User: The target is a thioredoxin family protein from Roseobacteraceae.

Target: MAWIGGGVVVLGGATLFGTRSVLAKVAERDLTRLGQGVPTVVQVHDPQCPTCNALQSQTRQALKGFGQDELQYLVADIKTQEGQSFAGRYGVPHVTLLLFDGEGNLVETLQGMRPAAELRPAFERLAK

Starting binder: SLIKIHIILTIIMTIIQITIEYYYNNPEEFPDPEERERLIKELAKILKKLDKIQEKVQDEIASQ

The two are predicted to dock like this:
Amino acid sequence: MAWIGGGVVVLGGATLFGTRSVLAKVAERDLTRLGQGVPTVVQVHDPQCPTCNALQSQTRQALKGFGQDELQYLVADIKTQEGQSFAGRYGVPHVTLLLFDGEGNLVETLQGMRPAAELRPAFERLAK
Amino acid sequence: SLIKIHIILTIIMTIIQITIEYYYNNPEEFPDPEERERLIKELAKILKKLDKIQEKVQDEIASQ
């Protein structure tokens, strides 16, 4: 009984982790969260583009230490209708970060691959 | 039993997770992208509810 119970707890933990990962992906792609009082970094992203994935990794690294109520991260995924429409509204390609204040005003555009060390000061200015 | 409930919820949640990821990765297989996005949101709502229930079930099992 104990070894079966231990296996159930481990499998349940793995499922909850997978669930939270999927729900985070869904929440990050909800662009209606923009302009709701929290400064926001929106990444215009192609999940099949290696440079986009590299920028995302650097962006997540630069976002460490910010709470969700201090600085929000959203993804405009150009493989979805919502993400492609968003990118079209701002006239930007993928591999782009759009920095919005808490009222939804665009304050800075960062195009191209950038290391976390370059992104962090911009995020700190935005979160103020 | 709690273990039986835990297993059933795990299966259901896994199917929902796979379905959401499939919808994200295969937008070209759906003729109406608005319907796909709506379905993802509905599945995510269900998954959130099941996550809370499963967390309670898992906590109760661990407390035994």
């Amino acid at each position: 009984m104990a070894w079966i119970g231990g296996g159930v707890v481990v499998l349940g933990g793995a499922t909850l982790f997978g669930t939270r990962s999927v729900l985070a992906k869904v929440a990050e792609r909800d662009l209606t969260r923009l302009g709701q009082g929290v400064p926001t970094v929106v990444q215009v992203h192609d999940p099949q583009c290696p440079t986009c994935n590299a920028l995302q990794s650097q962006t997540r690294q630069a976002l460490k230490g910010f709470g969700q109520d201090e600085l929000q991260y959203l993804v405009a995924d150009i493989k979805t209708q919502e993400g492609q429409s968003f990118a079209g509204r701002y006239g930007v390609p993928h591999v782009t970060l759009l920095l919005f204040d808490g009222e939804g005003n665009l304050v800075e555009t960062l195009q191209g691959m950038r290391p976390a060390a370059e992104l962090r000061p911009a995020f700190e200015r935005l979160a103020k | 039993s709690l273990i039986k409930i835990h297993i059933i919820l795990t299966i259901i949640m896994t199917i929902i997770q796979i379905t959401i990821e499939y919808y994200y990765n295969n937008p070209e297989e759906f003729p109406d992208p608005e319907e796909r996005e709506r379905l993802i949101k509905e599945l995510a709502k269900i998954l959130k509810k099941l996550d809370k229930i499963q967390e309670k079930v898992q906590d109760e099992i661990a407390s035994q």

All structures and binding outcomes here are predicted rather than measured.

Can the P33F/K48E candidate out-bind the starting binder?

Advisor: No, it is predicted to tie, so the start remains the parent. F33 only grazes target Q81, which proline rests against, while E48 keeps lysine's contact with target L23. That contact may rely on the carbon stem both side chains share.

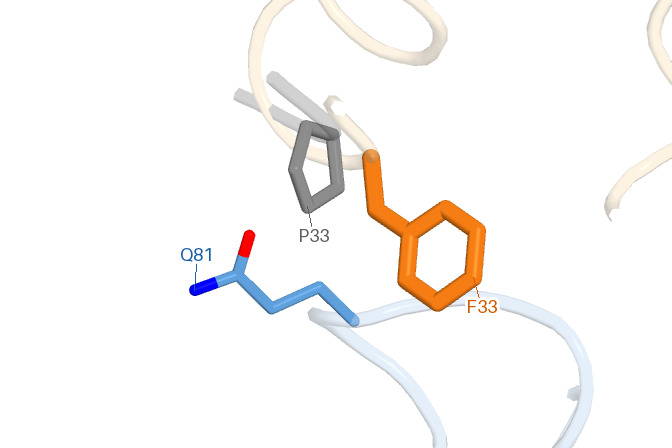
P33F near target Q81, with the old side chain gray, the new one orange and target residues blue. Only one of the repeated predictions is pictured each time, with dashes for its possible hydrogen bonds; the discussion ignores those that don't recur across predictions.

User: Would D51A be a gain or a loss for binding?

Advisor: A predicted gain, and it becomes the parent. In the binder's second helix, aspartate lies against target T19. Alanine lightly touches target L16 and T19, and binder E55 now leans on that leucine. Removing a charge from a largely nonpolar patch probably lowers the cost of shedding water.

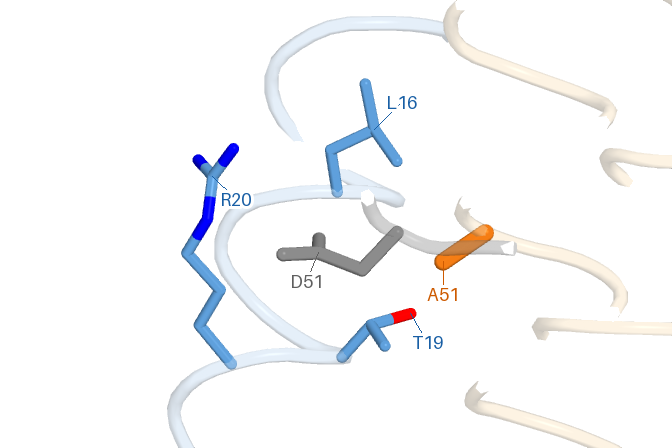
D51A beside target L16, T19 and R20.

User: How does P33Y change affinity?

Advisor: Predicted affinity is essentially unchanged, so the parent stays. Proline skims target K79 and T80, whereas tyrosine skims target Q81, trading one marginal contact for another.

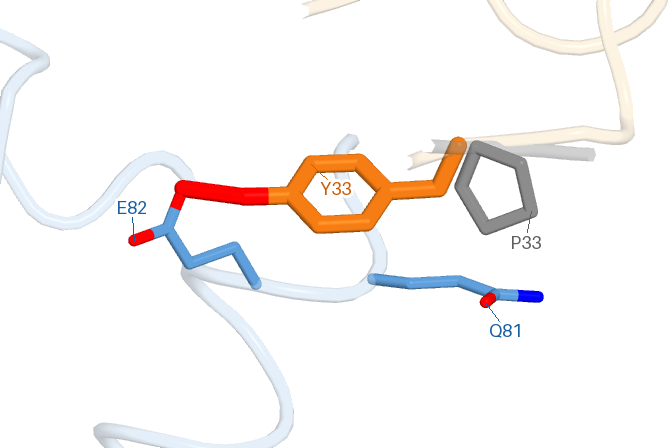
P33Y near target Q81 and E82, with the old binder overlaid on the new pose.

User: Is it correct that A44F outperforms the parent?

Advisor: No, it is predicted to bind far worse and is dropped. The second-helix alanine sits against target V26. Phenylalanine may be too bulky there, but this candidate has no reliable modelled pose to confirm a clash.

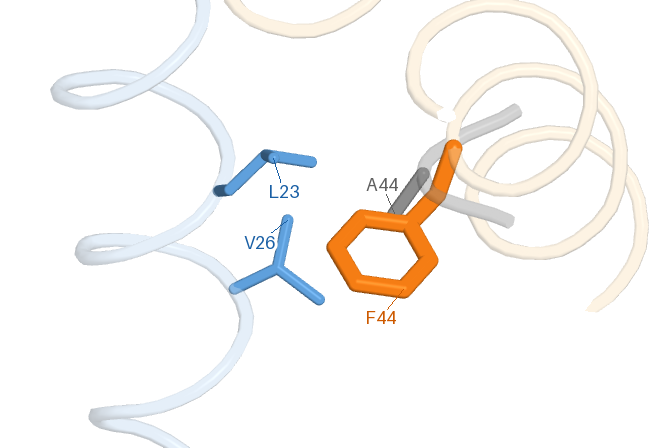
A44F with target L23 and V26.

User: Can E37D out-bind the parent?

Advisor: No, the prediction is a tie, and E37 stays. Glutamate rests on target T80, while aspartate hydrogen-bonds to the backbone of target Q81 and E82. Binder R36 and K41 add polar contacts too, but such exposed bonds may do little more than replace bonds to water.

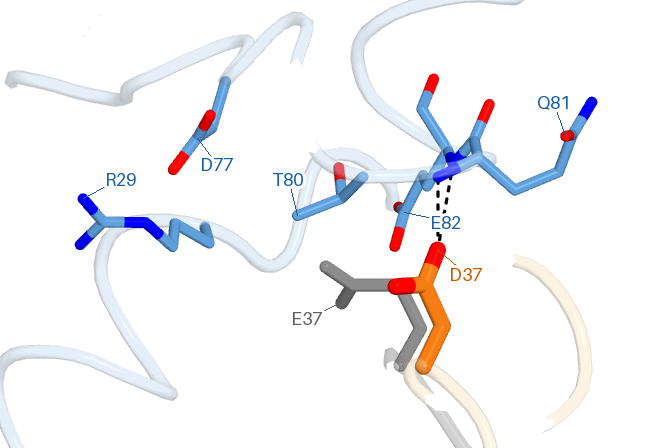
E37D among target R29, D77, T80, Q81 and E82.

User: Would E34L be a gain or a loss?

Advisor: Neither, as modelled, and it is not kept. Glutamate, early in the second helix, has no stable target partner, and leucine merely brushes target Q81, probably burying little surface.

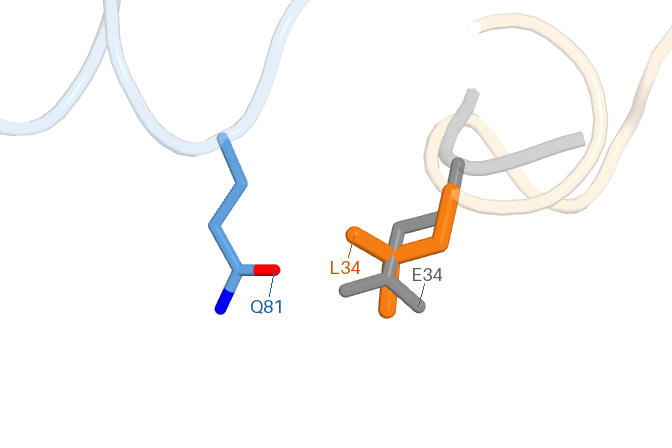
E34L near target Q81.

User: How does N25T/P33Y change affinity?

Advisor: Computed affinity stays about level, and the parent is retained. Either residue at binder position 25 just reaches target Q48. Y33 makes fuller contact than proline, against target T80 and Q81, but binder H6 loses its hydrogen bond to the backbone of target V8, possibly offsetting that.

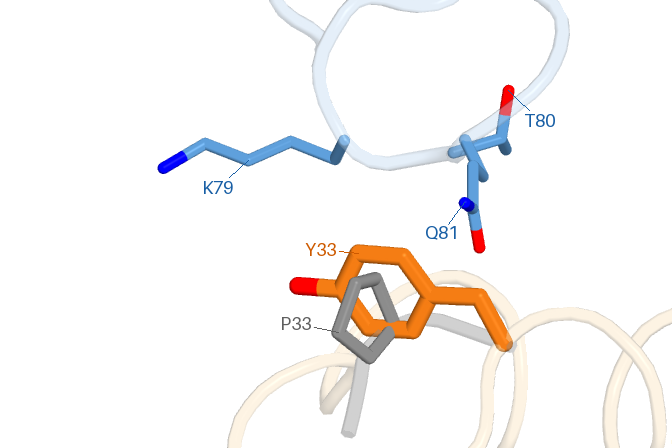
P33Y beside target K79, T80 and Q81.

User: Is it correct that E28D/P33Y outperforms the parent?

Advisor: Yes, it is predicted to bind better, and both substitutions carry forward. In the binder's loop, D28 exchanges glutamate's hydrogen bond to target Q48 for light contact with Q48 and K79. Y33 settles against target K79 and T80, which proline only skims, and binder R36 and E37 gain hydrogen bonds to that target loop's backbone. Since P33Y alone ties, E28D appears to matter, by itself or together with tyrosine.

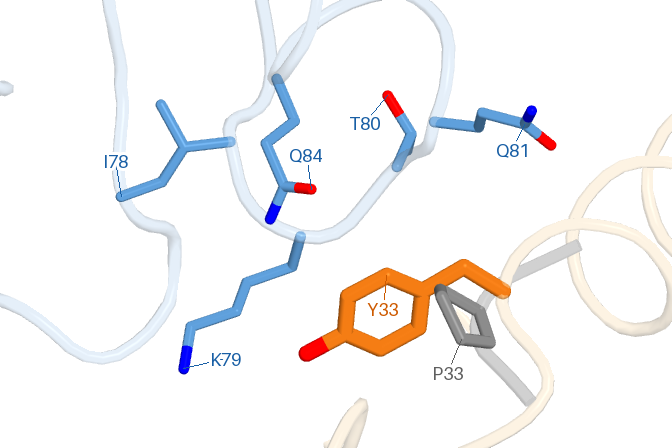
P33Y among target I78, K79, T80, Q81 and Q84.

User: Can I61S out-bind this parent?

Advisor: No, it falls short in the prediction and is discarded. Near the end of the second helix, both residues graze target V9, and binder M13 gains contact with target T19. These contacts don't explain the loss, though serine may weaken the helix.

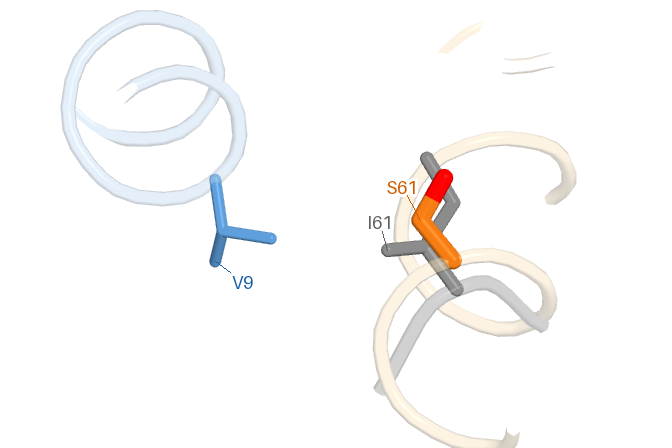
I61S near target V9.

User: Would Q17L/Y33L be a gain or a loss?

Advisor: A large predicted loss, so neither is kept. In the first helix, Q17 hydrogen-bonds to target T19 and the backbone of T15. Leucine still fits against target G18, T19 and V22 but cannot form those bonds. L33 keeps target K79 but loses T80, and binder T10 leaves target T15. The loss cannot be assigned to either substitution alone.

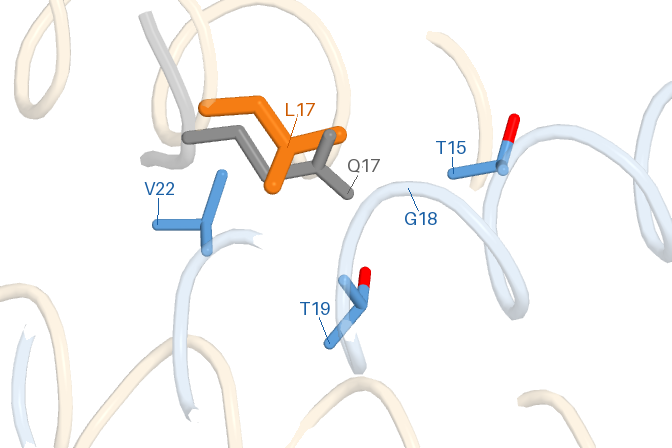
Q17L with target T15, G18, T19 and V22.

User: How does I7L change affinity?

Advisor: It is expected to change little, and I7 stays. This first-helix swap preserves nonpolar character but loosens contact with target V8, while binder Q58 gains a hydrogen bond to the backbone of target G13.

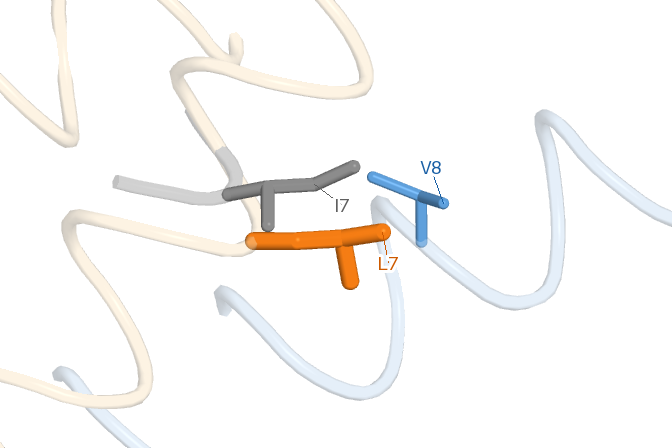
I7L beside target V8.

User: Is it correct that I40Q outperforms the parent?

Advisor: No, its predicted binding is far worse, so I40 remains. Isoleucine, in the second helix, lightly touches target V26, and glutamine brushes V26 and R29. The binder's loop gains contacts, but its T10, Q17 and Y24 lose packing against target T15, T19 and V26, respectively. A polar residue here may disturb how the helices sit.

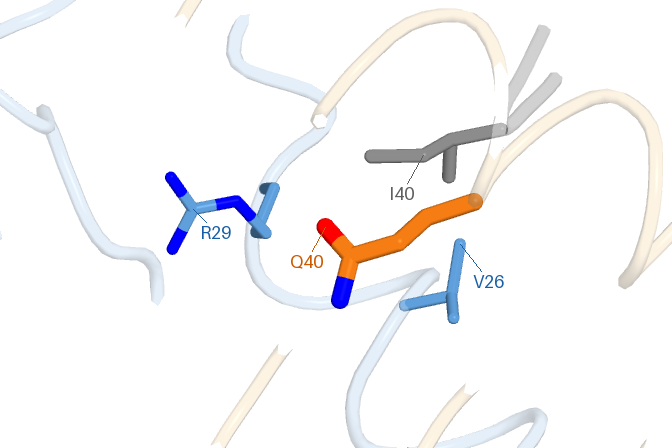
I40Q near target V26 and R29.

User: Can Q17H out-bind the parent?

Advisor: No, it is predicted to fall far short and is dropped. Histidine still lies against target G18 and V22 but loses glutamine's hydrogen bonds to target T15 and T19. Its rigid ring probably cannot reproduce bonds that this parent seems to need.

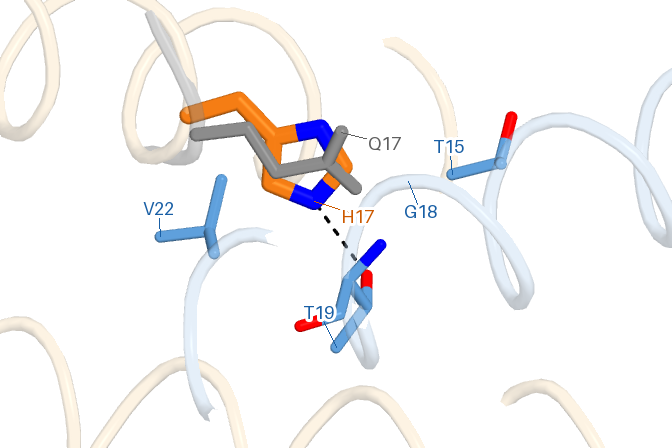
Q17H with target T15, G18, T19 and V22.

User: Would I40V be a gain or a loss?

Advisor: Neither, by prediction, so the parent stands. Valine keeps isoleucine's light touch on target V26. Considering glutamine's result, nonpolar character seems more important here than exact size.

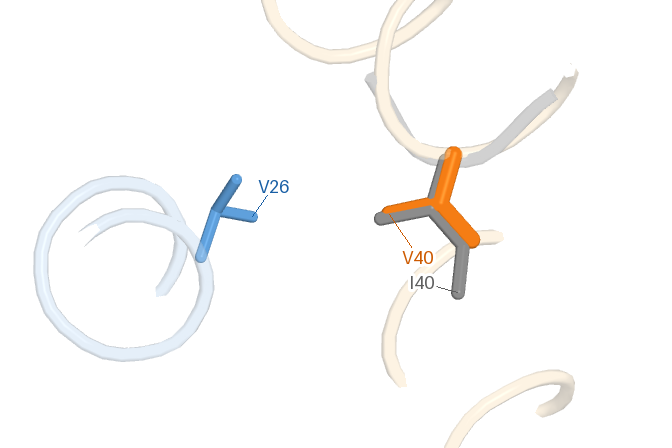
I40V beside target V26.

User: How does E34K change affinity?

Advisor: Modelled affinity hardly moves, and E34 stays. Both residues only skirt target Q81, suggesting that charge matters little at this edge. Binder Q58 gains a bond to the backbone of target G13 without evident benefit.

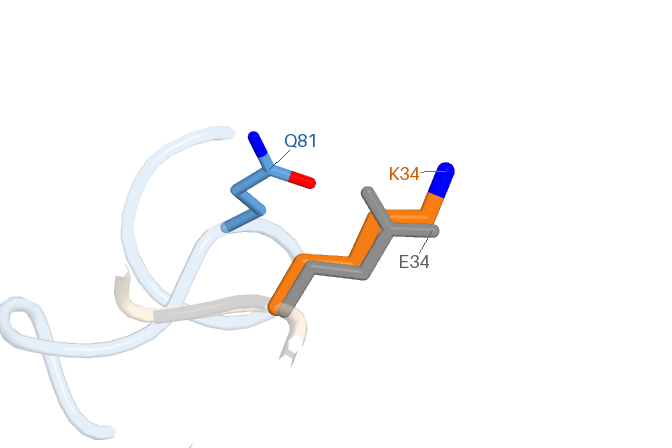
E34K near target Q81.

User: Is it correct that H6L outperforms the parent?

Advisor: No, predicted binding is on par, and H6 stays. Leucine gives up histidine's hydrogen bond to the backbone of target V8 but nestles against both V8 and V9. Binder M13 and Q54 gain contacts with target T19 and G12, respectively, so the changes may balance.

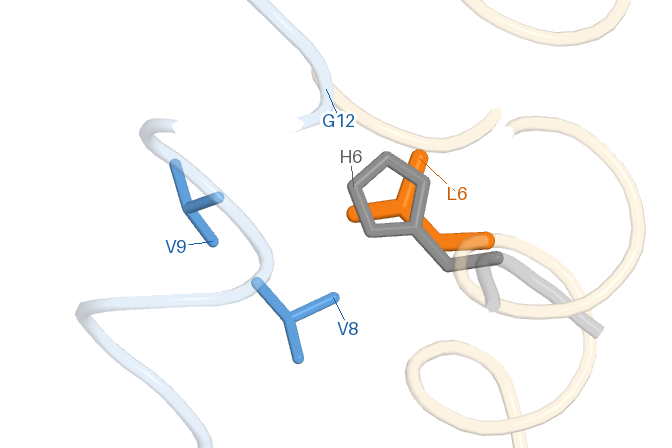
H6L with target V8, V9 and G12.

User: Can Y24L out-bind the parent?

Advisor: Yes, by a large predicted margin, and it becomes the parent. Late in the first helix, tyrosine lies against target V26 and R29, while leucine keeps only R29. Binder P27 now meets target P47, and binder R36 forms a salt bridge with target D77, though it also nears the like-charged R29. Binder E37 loses its bond to target Q81, and binder A44 its packing against target V26. The smaller side chain may let the binder seat better against the target's loops.

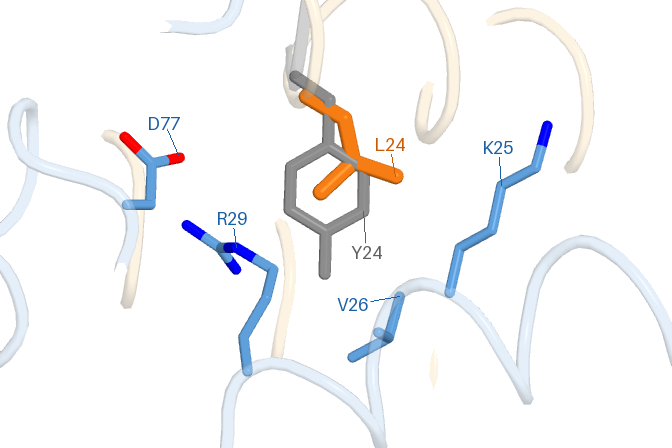
Y24L among target K25, V26, R29 and D77.

User: Would Q17A/K45R be a gain or a loss?

Advisor: Neither, as computed, so the pair is not kept. Alanine loses glutamine's hydrogen bonds and just reaches target V22, while binder M13 gains contact with target T19. Neither residue at binder position 45 steadily engages the target. This parent may depend less on Q17.

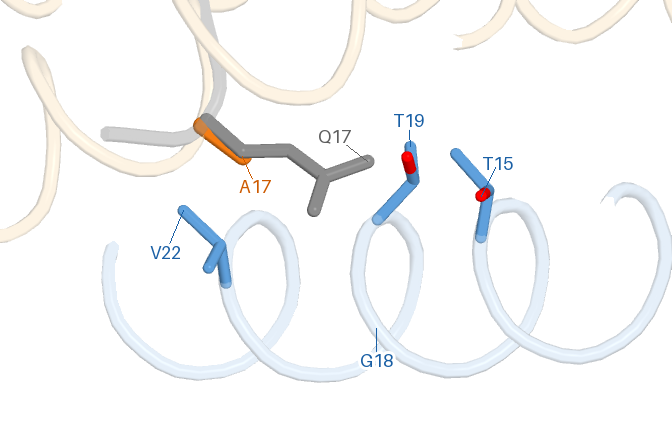
Q17A with target T15, G18, T19 and V22.

User: How does Q17L alone change affinity?

Advisor: Predicted affinity is about the same, and Q17 stays. Leucine forms neither hydrogen bond and only skims target T15, G18, T19 and V22. Binder M13 again meets target T19, while binder D28 loses its salt bridge to target K79. Y24L may make position 17 more forgiving, although the earlier leucine candidate also carries Y33L, which clouds the comparison.

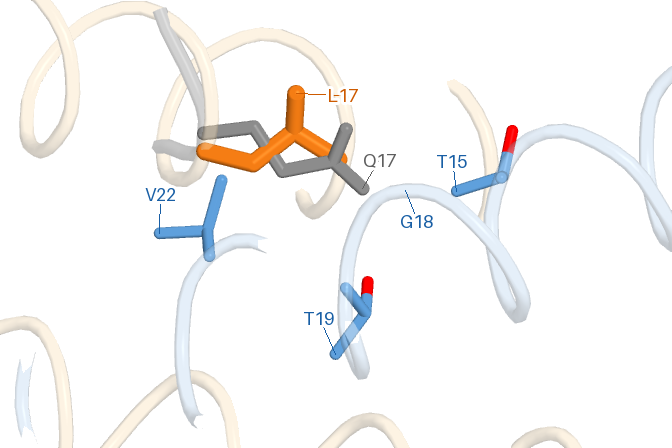
Q17L beside target T15, G18, T19 and V22.

User: Which design is best overall?

Advisor: Y24L/E28D/P33Y/D51A, which is predicted to bind far better than the start.

Its sequence: SLIKIHIILTIIMTIIQITIEYYLNNPDEFPDYEERERLIKELAKILKKLAKIQEKVQDEIASQ

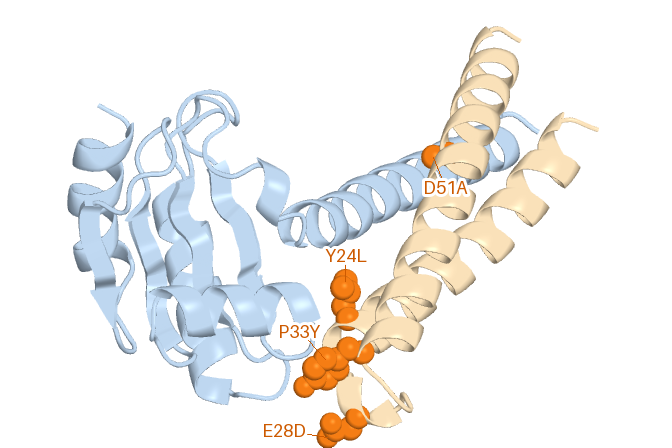
The final complex, with the target pale blue, the binder pale orange and the Y24L/E28D/P33Y/D51A side chains as orange spheres.

User: What does this target want from a binder?

Advisor: The predictions favor mostly nonpolar contact along the target's helix from V8 to V26. Binder M13, I20, I40 and L47 supply much of it, flanked by salt bridges from binder E21 and E55 to target K25 and R20. Alanine is preferred to aspartate at binder position 51, and leucine strongly to tyrosine at 24. Binder D28 and Y33, favored as a pair, join P27, R36 and E37 in engaging the target around P47, Q48 and D77 to T80.

In the binder, the predictions argue against a bulky ring at 44, polar glutamine at 40 and serine at 61. Hydrogen-bonding glutamine is the safest choice at 17, although alanine and leucine are tolerated once L24 is present. The substitutions tried at 6, 7, 34 and 37 make little predicted difference, even when they add contacts.